# Residue substitutions in a minibinder against a GNAT-family acetyltransferase

The target is a GNAT-family acetyltransferase from Actinomycetes, and the sequence shown may be one domain of it.

Target sequence: MNGPYEDERTRAGAESDAGTDPGTERGARSRLEVCPPLGDAALNTLFAAAWPGHEPTDFGARLRHSLLWVAAFRGEELTGFVNVVGDGGVHAFVLDTTVHPSARRRGLGVRLVRRAADEARRAGARWLHVDYEPHLTGFYERCGFAPTAAGLRRLG

Starting minibinder, 75 residues: EIEEFERTLKNAVEAFLKKVKEAGGDVKKGLEWFEEYAKPQERYAKRWKDNPEEYARAKRAIEEAYEEFKKRVSQ

This is the structural model for those sequences.
Amino acid sequence: MNGPYEDERTRAGAESDAGTDPGTERGARSRLEVCPPLGDAALNTLFAAAWPGHEPTDFGARLRHSLLWVAAFRGEELTGFVNVVGDGGVHAFVLDTTVHPSARRRGLGVRLVRRAADEARRAGARWLHVDYEPHLTGFYERCGFAPTAAGLRRLG
Amino acid sequence: EIEEFERTLKNAVEAFLKKVKEAGGDVKKGLEWFEEYAKPQERYAKRWKDNPEEYARAKRAIEEAYEEFKKRVSQ
Repeated sequence: MNGPYEDERTRAGAESDAGTDPGTERGARSRLEVCPPLGDAALNTLFAAAWPGHEPTDFGARLRHSLLWVAAFRGEELTGFVNVVGDGGVHAFVLDTTVHPSARRRGLGVRLVRRAADEARRAGARWLHVDYEPHLTGFYERCGFAPTAAGLRRLG
Repeated sequence: EIEEFERTLKNAVEAFLKKVKEAGGDVKKGLEWFEEYAKPQERYAKRWKDNPEEYARAKRAIEEAYEEFKKRVSQ
């Protein structure tokens, strides 16, 4: 997580479903919703729990640029999130896969990403891209991604 | 599917009305927030583009949600 990407939330979350086992309260399985209304407070709470050093973010302004997002809820609690962006062509990109520590290790991350992939396909995408730290290779393979070469260049 | 989309939009009206109230009743900001939410909904609605009736229904649902929000946020 602390490689060249640690000050960005644009990468698919390295710690979401593959993190250590904070092992937590069992309850009703999280449900998924596509493009639900999400307040900045709920998203900032989720991201602060999941990402060390998270700073308050205007998610409404960011999500206006999305193709879609998928969120997970346990009751009213936001337990997971994934963002998908695209330019209207056949490529789309997964960003910000995030699972609350209390909901990890139950397959929620895979469910989020697979649902996002299906919805991106229905919206017209033919290729879905993700960038991630190498230890997440197994997670993204379970989500249906094949590894390939990619480039990352810091701007500024 | 489309019924779920319609429900999501109705829930969004209520969610943004609550957000405006909690933010002190700033109507102009509320309209900006709803517009930011609505843009990806317009993009997502294209998933129904191959069925003209469903596509029109999805676009109408977005328009109706925005008009309902506009009406109620100023009350």

Every structure described here is a computed model, and every outcome reflects how a structure prediction model scores the variant's interface; nothing has been measured.

## Helix 1 beside the target's proline loop

Trial 1 makes the substitution T8L, and the variant underperforms the starting design in silico by a wide margin. T8 sits on the binder's helix 1, where it only grazes the target's V34, C35, P36 and P37. Leucine is bulkier than threonine and has no hydroxyl. The model does not settle on a reliable placement for the variant, so no new contacts can be read. With so light a contact to begin with, the interface does not explain the size of the loss. The starting design remains the incumbent.

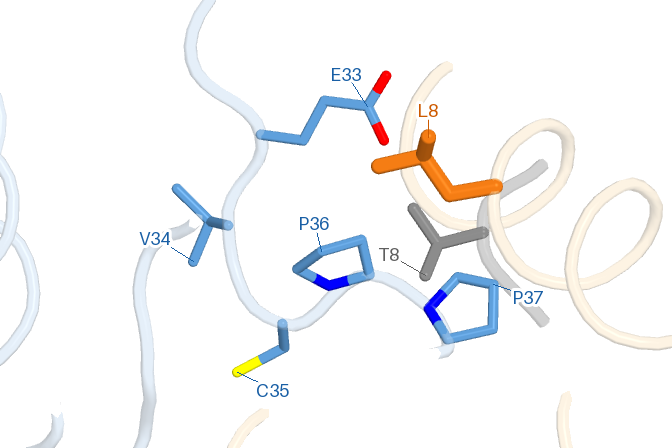
Close-up of T8L near the target's V34, C35, P36 and P37, with the old side chain in gray, the new one in orange and the target's residues in blue. Only one of the repeated predictions is pictured each time, with dashes for its possible hydrogen bonds; a bond that most other predictions lack is treated as absent in the text.

Trial 2 makes the substitution A12R, one turn further along helix 1, and it is far inferior by the score. In the incumbent, A12 rests its small methyl group against the target's P37. Arginine puts a long, positively charged chain at the same point, and the variant's pose is too uncertain to interpret. A likely reason is that a position suited to a small nonpolar residue has little room or use for a large charged one. The starting design stays in place.

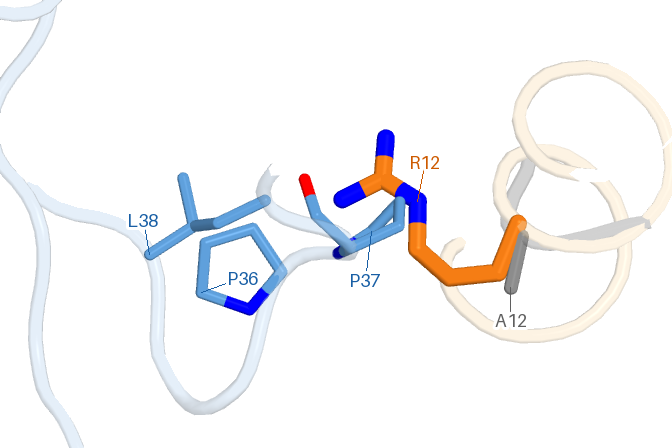
Close-up of A12R, laid onto the earlier design's pose, beside the target's P36, P37 and L38.

## From Y44 on helix 2 back to helix 1

Trial 3 makes the substitution Y44I on the binder's helix 2, and the model predicts a plain loss. In the incumbent, Y44 does two jobs: its ring lies against the target's V34 and L68, and it hydrogen-bonds to the target's E119. Isoleucine is hydrophobic too, but it has no aromatic ring and no hydroxyl. The variant has no dependable pose, so it is unclear how much of the packing survives. The inference is that greasy character alone does not replace a side chain that also offers a polar group to E119. The incumbent is unchanged.

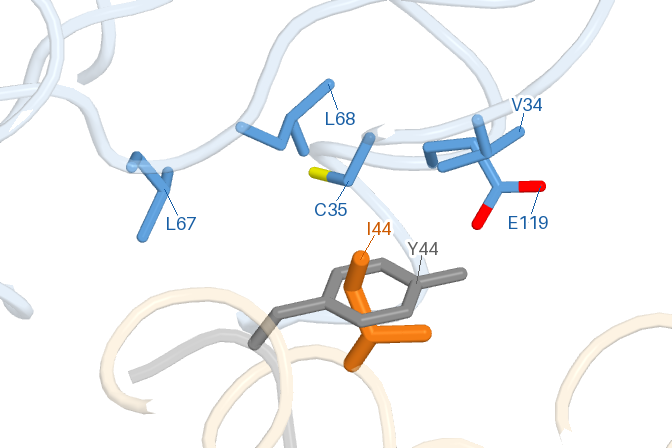
Close-up of Y44I with the target's V34, C35, L67, L68 and E119.

Trial 4 makes the substitution F16L on helix 1, and the variant is much less likely to bind, by the model. F16 lies near the edge of the interface and makes only a marginal contact with the target's P37. Leucine keeps the hydrophobic character but gives up the aromatic ring and some size. Here too the predicted pose is unreliable, and such a slight contact cannot account for a large loss. F16 may matter more to the binder's own packing than to the target, but the contacts do not show this. The starting design is still the incumbent.

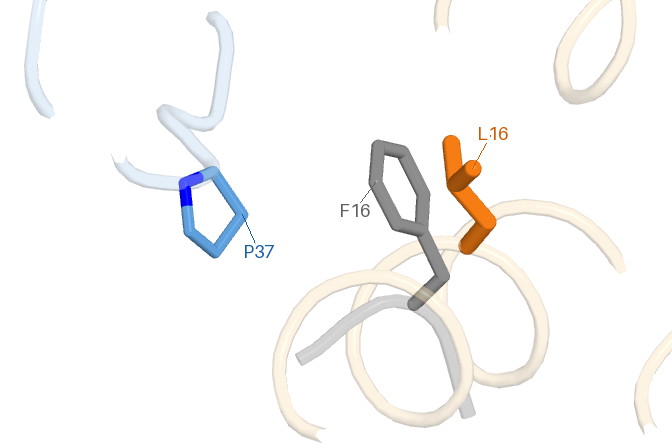
Close-up of F16L with the target's P37.

Trial 5 makes the substitution A15V, also on helix 1, and it outperforms the incumbent in silico by a clear margin. A15 touches the target's P37, and V15 touches the same residue with a larger nonpolar surface. Elsewhere, the binder's Y37 now also packs against the target's P36. The probable benefit is a fuller hydrophobic contact with the proline loop. A15V is carried forward, and the design that contains it becomes the incumbent.

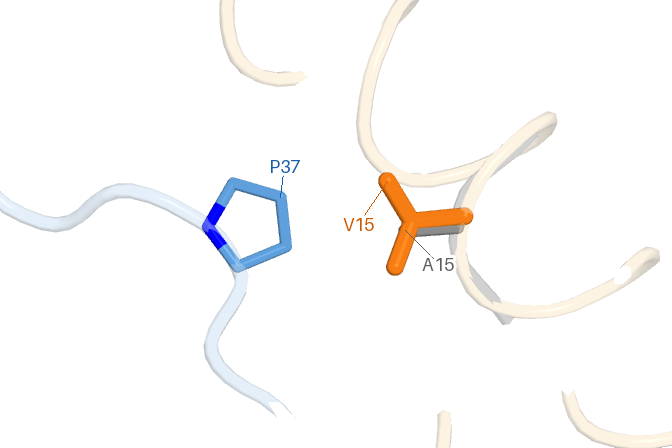
Close-up of A15V with the target's P37.

## The charged patch at E119 and R122

Trial 6 makes the substitution E1F at the binder's first residue, and it is predicted to destabilize the complex strongly. E1 lies in a loop and forms a salt bridge with the target's R122. F1 still packs on R122, and the binder's Y44 gains a contact with the target's C35, but the ion pair is gone. The result suggests that a negative charge suits this arginine better than an aromatic ring does. The incumbent, with A15V, is kept.

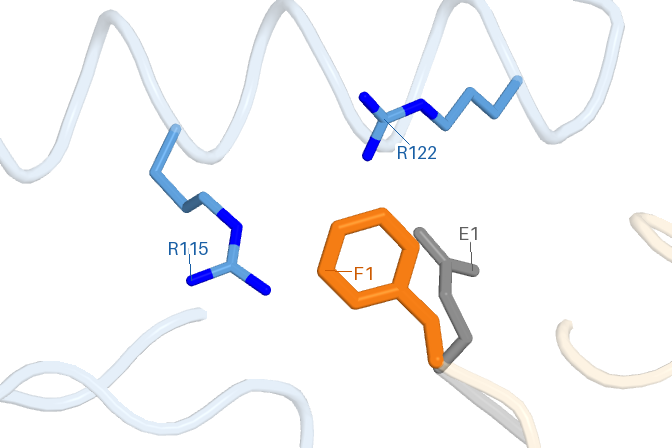
Close-up of E1F with the target's R115 and R122.

Trial 7 makes the substitution R47K on helix 2, and it falls far below the incumbent by the score. R47 forms a salt bridge with the target's E119 and packs on the target's R122, even though that neighbor carries the same positive charge. Lysine keeps the charge but ends in a smaller group with fewer ways to hydrogen-bond. The model has no trustworthy pose for K47, so the fate of the salt bridge is unknown. Positive charge by itself, it seems, is not enough here. The incumbent does not change.

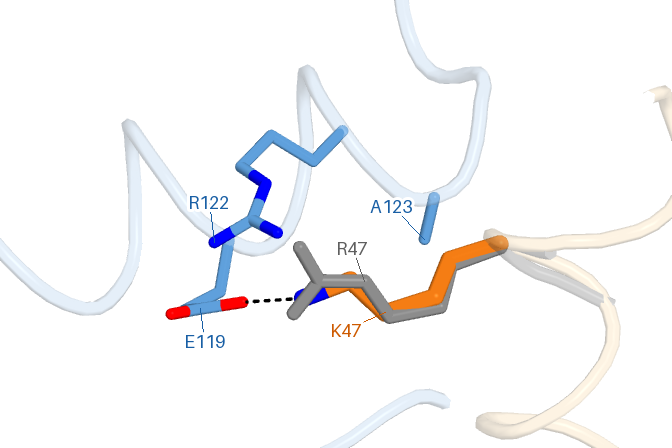
Close-up of R47K with the target's E119, R122 and A123.

## Helix 2 across R64 and the proline loop

Trial 8 makes the substitution E36N on helix 2, and the variant is superior by a large margin in the model's ranking. E36 packs on the target's G60 and R64, but its negative charge lies close to the target's D58, which is also negative. N36 keeps both packing contacts, carries no charge and adds a hydrogen bond to R64. Next to it, the binder's E35 gains a salt bridge and packing with R64, and the binder's K39 packs on R64 as well. The one contact lost is that of the binder's Y37 with the target's P36. Relief of the repulsion from D58 is a plausible source of the gain. E36N joins A15V in the new incumbent.

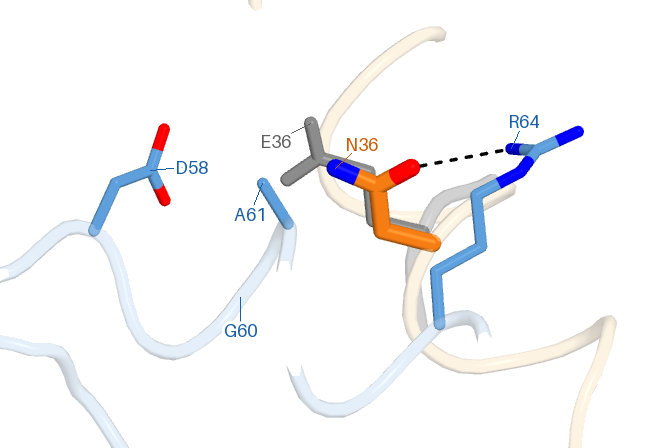
Close-up of E36N with the target's D58, G60, A61 and R64.

Trial 9 makes the substitution Y37F, which removes a single hydroxyl group, and the predicted loss is large. Y37 packs on the target's P37 and W69, and its side chain hydrogen-bonds to the backbone of the target's C35. F37 keeps the packing on both residues and loses the hydrogen bond. The binder's R47 also gives up its contact with the target's A123. Since the ring contacts persist, the missing polar group is the likeliest cause. The incumbent still carries A15V/E36N.

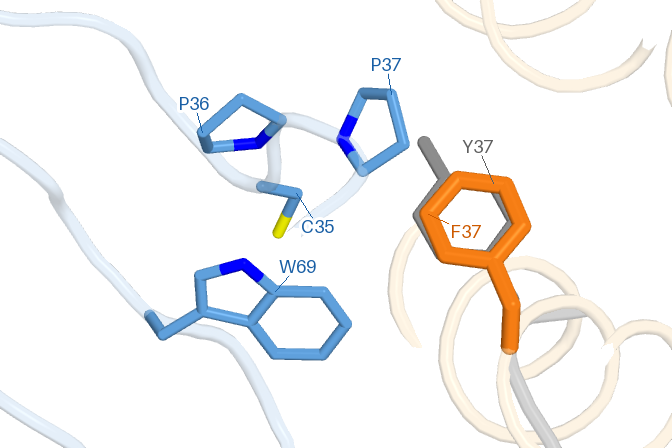
Close-up of Y37F with the target's C35, P36, P37 and W69.

Trial 10 repeats the substitution A12R, now in the presence of A15V/E36N, and it again underperforms by a wide margin. A12 still packs on the target's P37 in this incumbent, and R12 again leaves the model without a convincing pose. The same reading holds as before: a long charged side chain probably does not suit this small nonpolar spot. The two intervening changes do not alter that prediction, and the incumbent is retained.

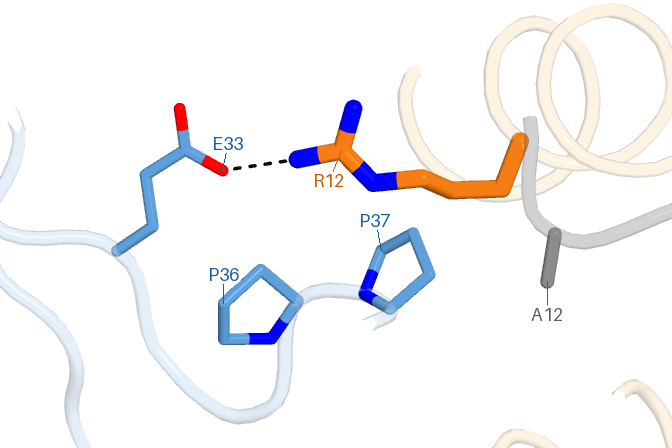
Close-up of A12R with the target's E33, P36 and P37.

Trial 11 makes the substitution P40T on helix 2, and the variant is far less likely to bind, by the model. P40 packs on the target's R64 and W69. T40 keeps the contact with W69 but not the one with R64. The neighbors suffer too: the binder's E35 loses both its salt bridge and its packing with R64, and the binder's N36 no longer packs on the target's G60. Threonine is more polar than proline, which may suit this surface less well. P40 stays in the incumbent.

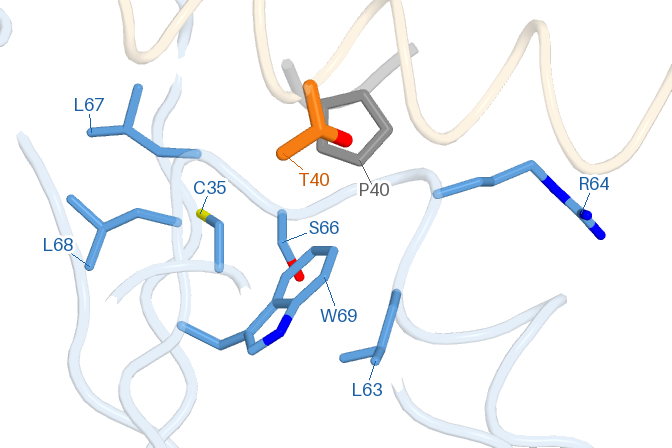
Close-up of P40T with the target's C35, L63, R64, S66, L67, L68 and W69.

## R47 again, with polar replacements

Trial 12 makes the substitution R47N, and it is predicted to weaken the complex greatly. Asparagine is short and uncharged, so the salt bridge to the target's E119 disappears. N47 still packs on the target's R122 and A123, its side chain hydrogen-bonds to the backbone of A123, and the binder's F16 gains a contact with the target's P37. These additions do not offset the loss, which points to the ion pair with E119 as the more valuable interaction. The incumbent stands.

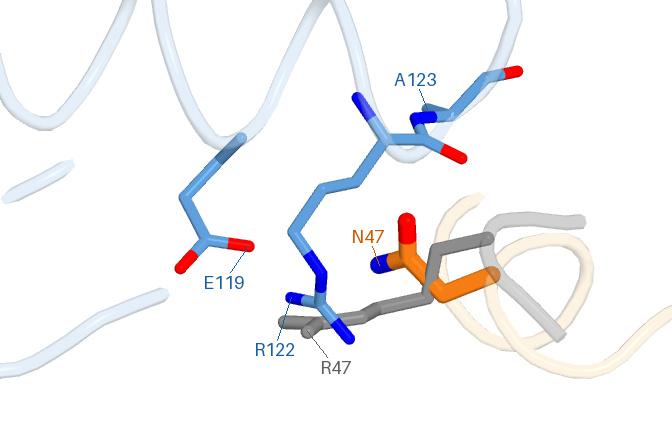
Close-up of R47N with the target's E119, R122 and A123.

Trial 13 makes the substitution R47H at the same position, and it too ranks far below the incumbent. H47 packs on the target's R122 and A123 and hydrogen-bonds to E119, both to its side chain and to its backbone. What it lacks is the salt bridge that R47 makes. Histidine is smaller than arginine and often uncharged, so hydrogen bonding to E119 may be a poor substitute for a full opposite charge. R47 is retained.

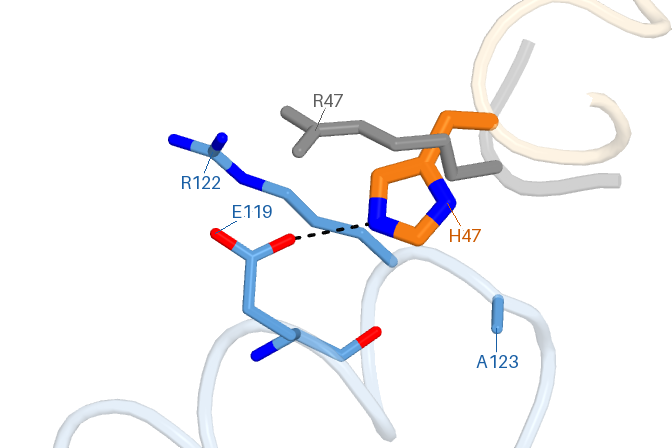
Close-up of R47H with the target's E119, R122 and A123.

## Around R64, P37 and W69

Trial 14 makes the substitution E35D on helix 2, and the model predicts a clear gain. E35 packs on the target's R64 and forms a salt bridge with it. D35 has the same charge on a shorter side chain; it keeps the salt bridge, and its backbone now hydrogen-bonds to R64, while the packing contact is no longer seen. The additional hydrogen bond may contribute, though the contacts do not prove it. E35D is carried forward, so the incumbent now holds A15V/E35D/E36N.

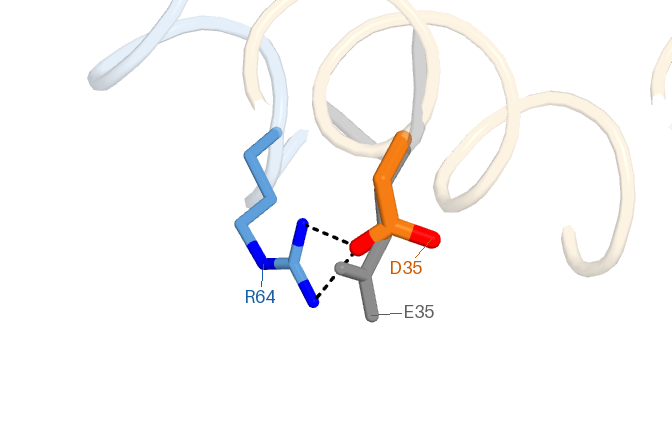
Close-up of E35D with the target's R64.

Trial 15 makes the substitution V15N, at the helix 1 position already changed from alanine, and it is inferior to the incumbent by the score. N15 still touches the target's P37, but it does so with a polar side chain in place of a hydrophobic one. The binder's Y44 also loses its contact with the target's C35. The likely reason is that a nonpolar partner suits the proline better. V15 remains.

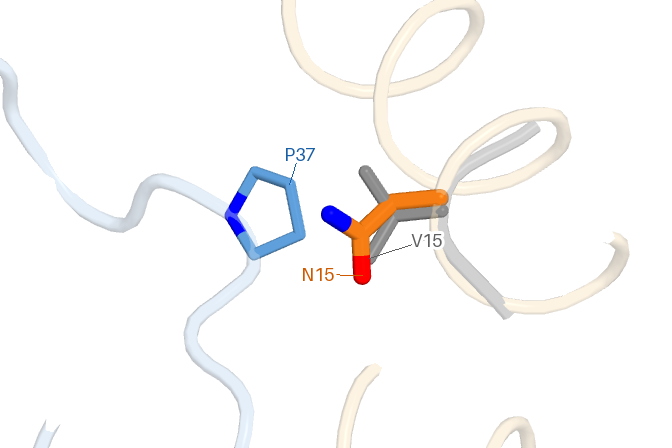
Close-up of V15N with the target's P37.

Trial 16 makes the substitution P40F, and the result is a large predicted loss. P40 packs on the target's R64 and W69 in the incumbent. Phenylalanine is also nonpolar but much bulkier, and the model offers no pose for it that can be relied on. Excess size is one possible reason, but the contacts cannot confirm it. P40 is kept.

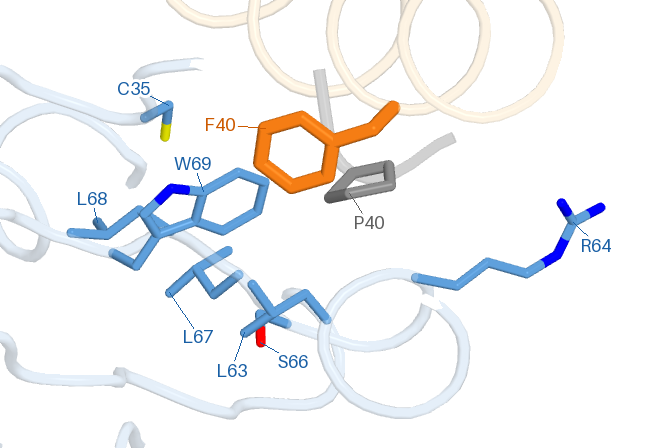
Close-up of P40F with the target's C35, L63, R64, S66, L67, L68 and W69.

## The overall best design

The best design overall is the one that emerges from trial 14, with A15V/E35D/E36N. It outperforms the starting design in silico by a wide margin, and its interface is predicted with confidence.

Final minibinder: EIEEFERTLKNAVEVFLKKVKEAGGDVKKGLEWFDNYAKPQERYAKRWKDNPEEYARAKRAIEEAYEEFKKRVSQ

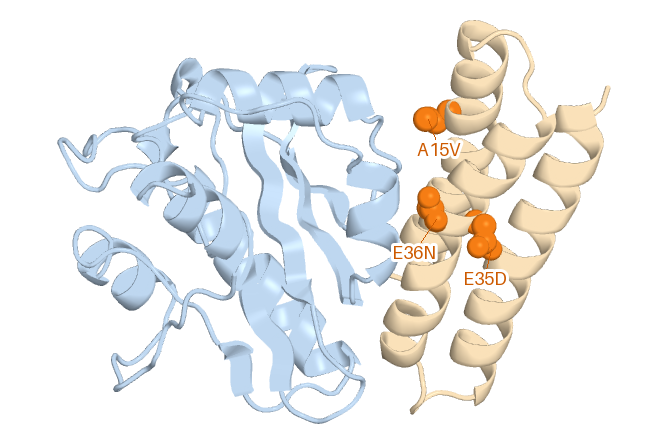
The whole final complex, with the target in pale blue, the binder in pale orange and the side chains that differ from the start shown as orange spheres.

## What this target wants from a binder

The predictions favor a binder whose helix 2 carries most of the interface, with helix 1 closing against the target's P37. On helix 1, position 12 favors a small nonpolar residue: alanine is kept, and arginine fares badly in two backgrounds. Position 15 favors a modest hydrophobic one, with valine ranked above both alanine and asparagine.

On helix 2, the target's R64 rewards a short acidic residue at position 35 and a neutral, hydrogen-bonding one at position 36, where a negative charge would sit near the target's D58. Position 37 favors tyrosine, whose ring packs on P37 and W69 while its side chain reaches the backbone of C35. Position 40 favors proline over both a polar and a much larger residue. Position 44 favors tyrosine over isoleucine, in keeping with a site that combines hydrophobic neighbors with E119. Position 47 favors arginine: lysine, asparagine and histidine all rank far lower, so neither charge alone nor hydrogen bonding alone appears sufficient.

Some points remain open. The binder's R43 hydrogen-bonds to the backbone of the target's R64 and S66 and packs on H65 in the final model, but it is never varied, so its importance is only suggested. T8 and F16 are best left alone, although their faint contacts do not explain why. E1 is favored over phenylalanine, yet its salt bridge with R122 is not among the final model's contacts, so its role is uncertain.

The things to avoid are a long charged side chain against P37, a negative charge near D58, and any change that gives up the ion pair with E119 or the tyrosine hydrogen bond to C35.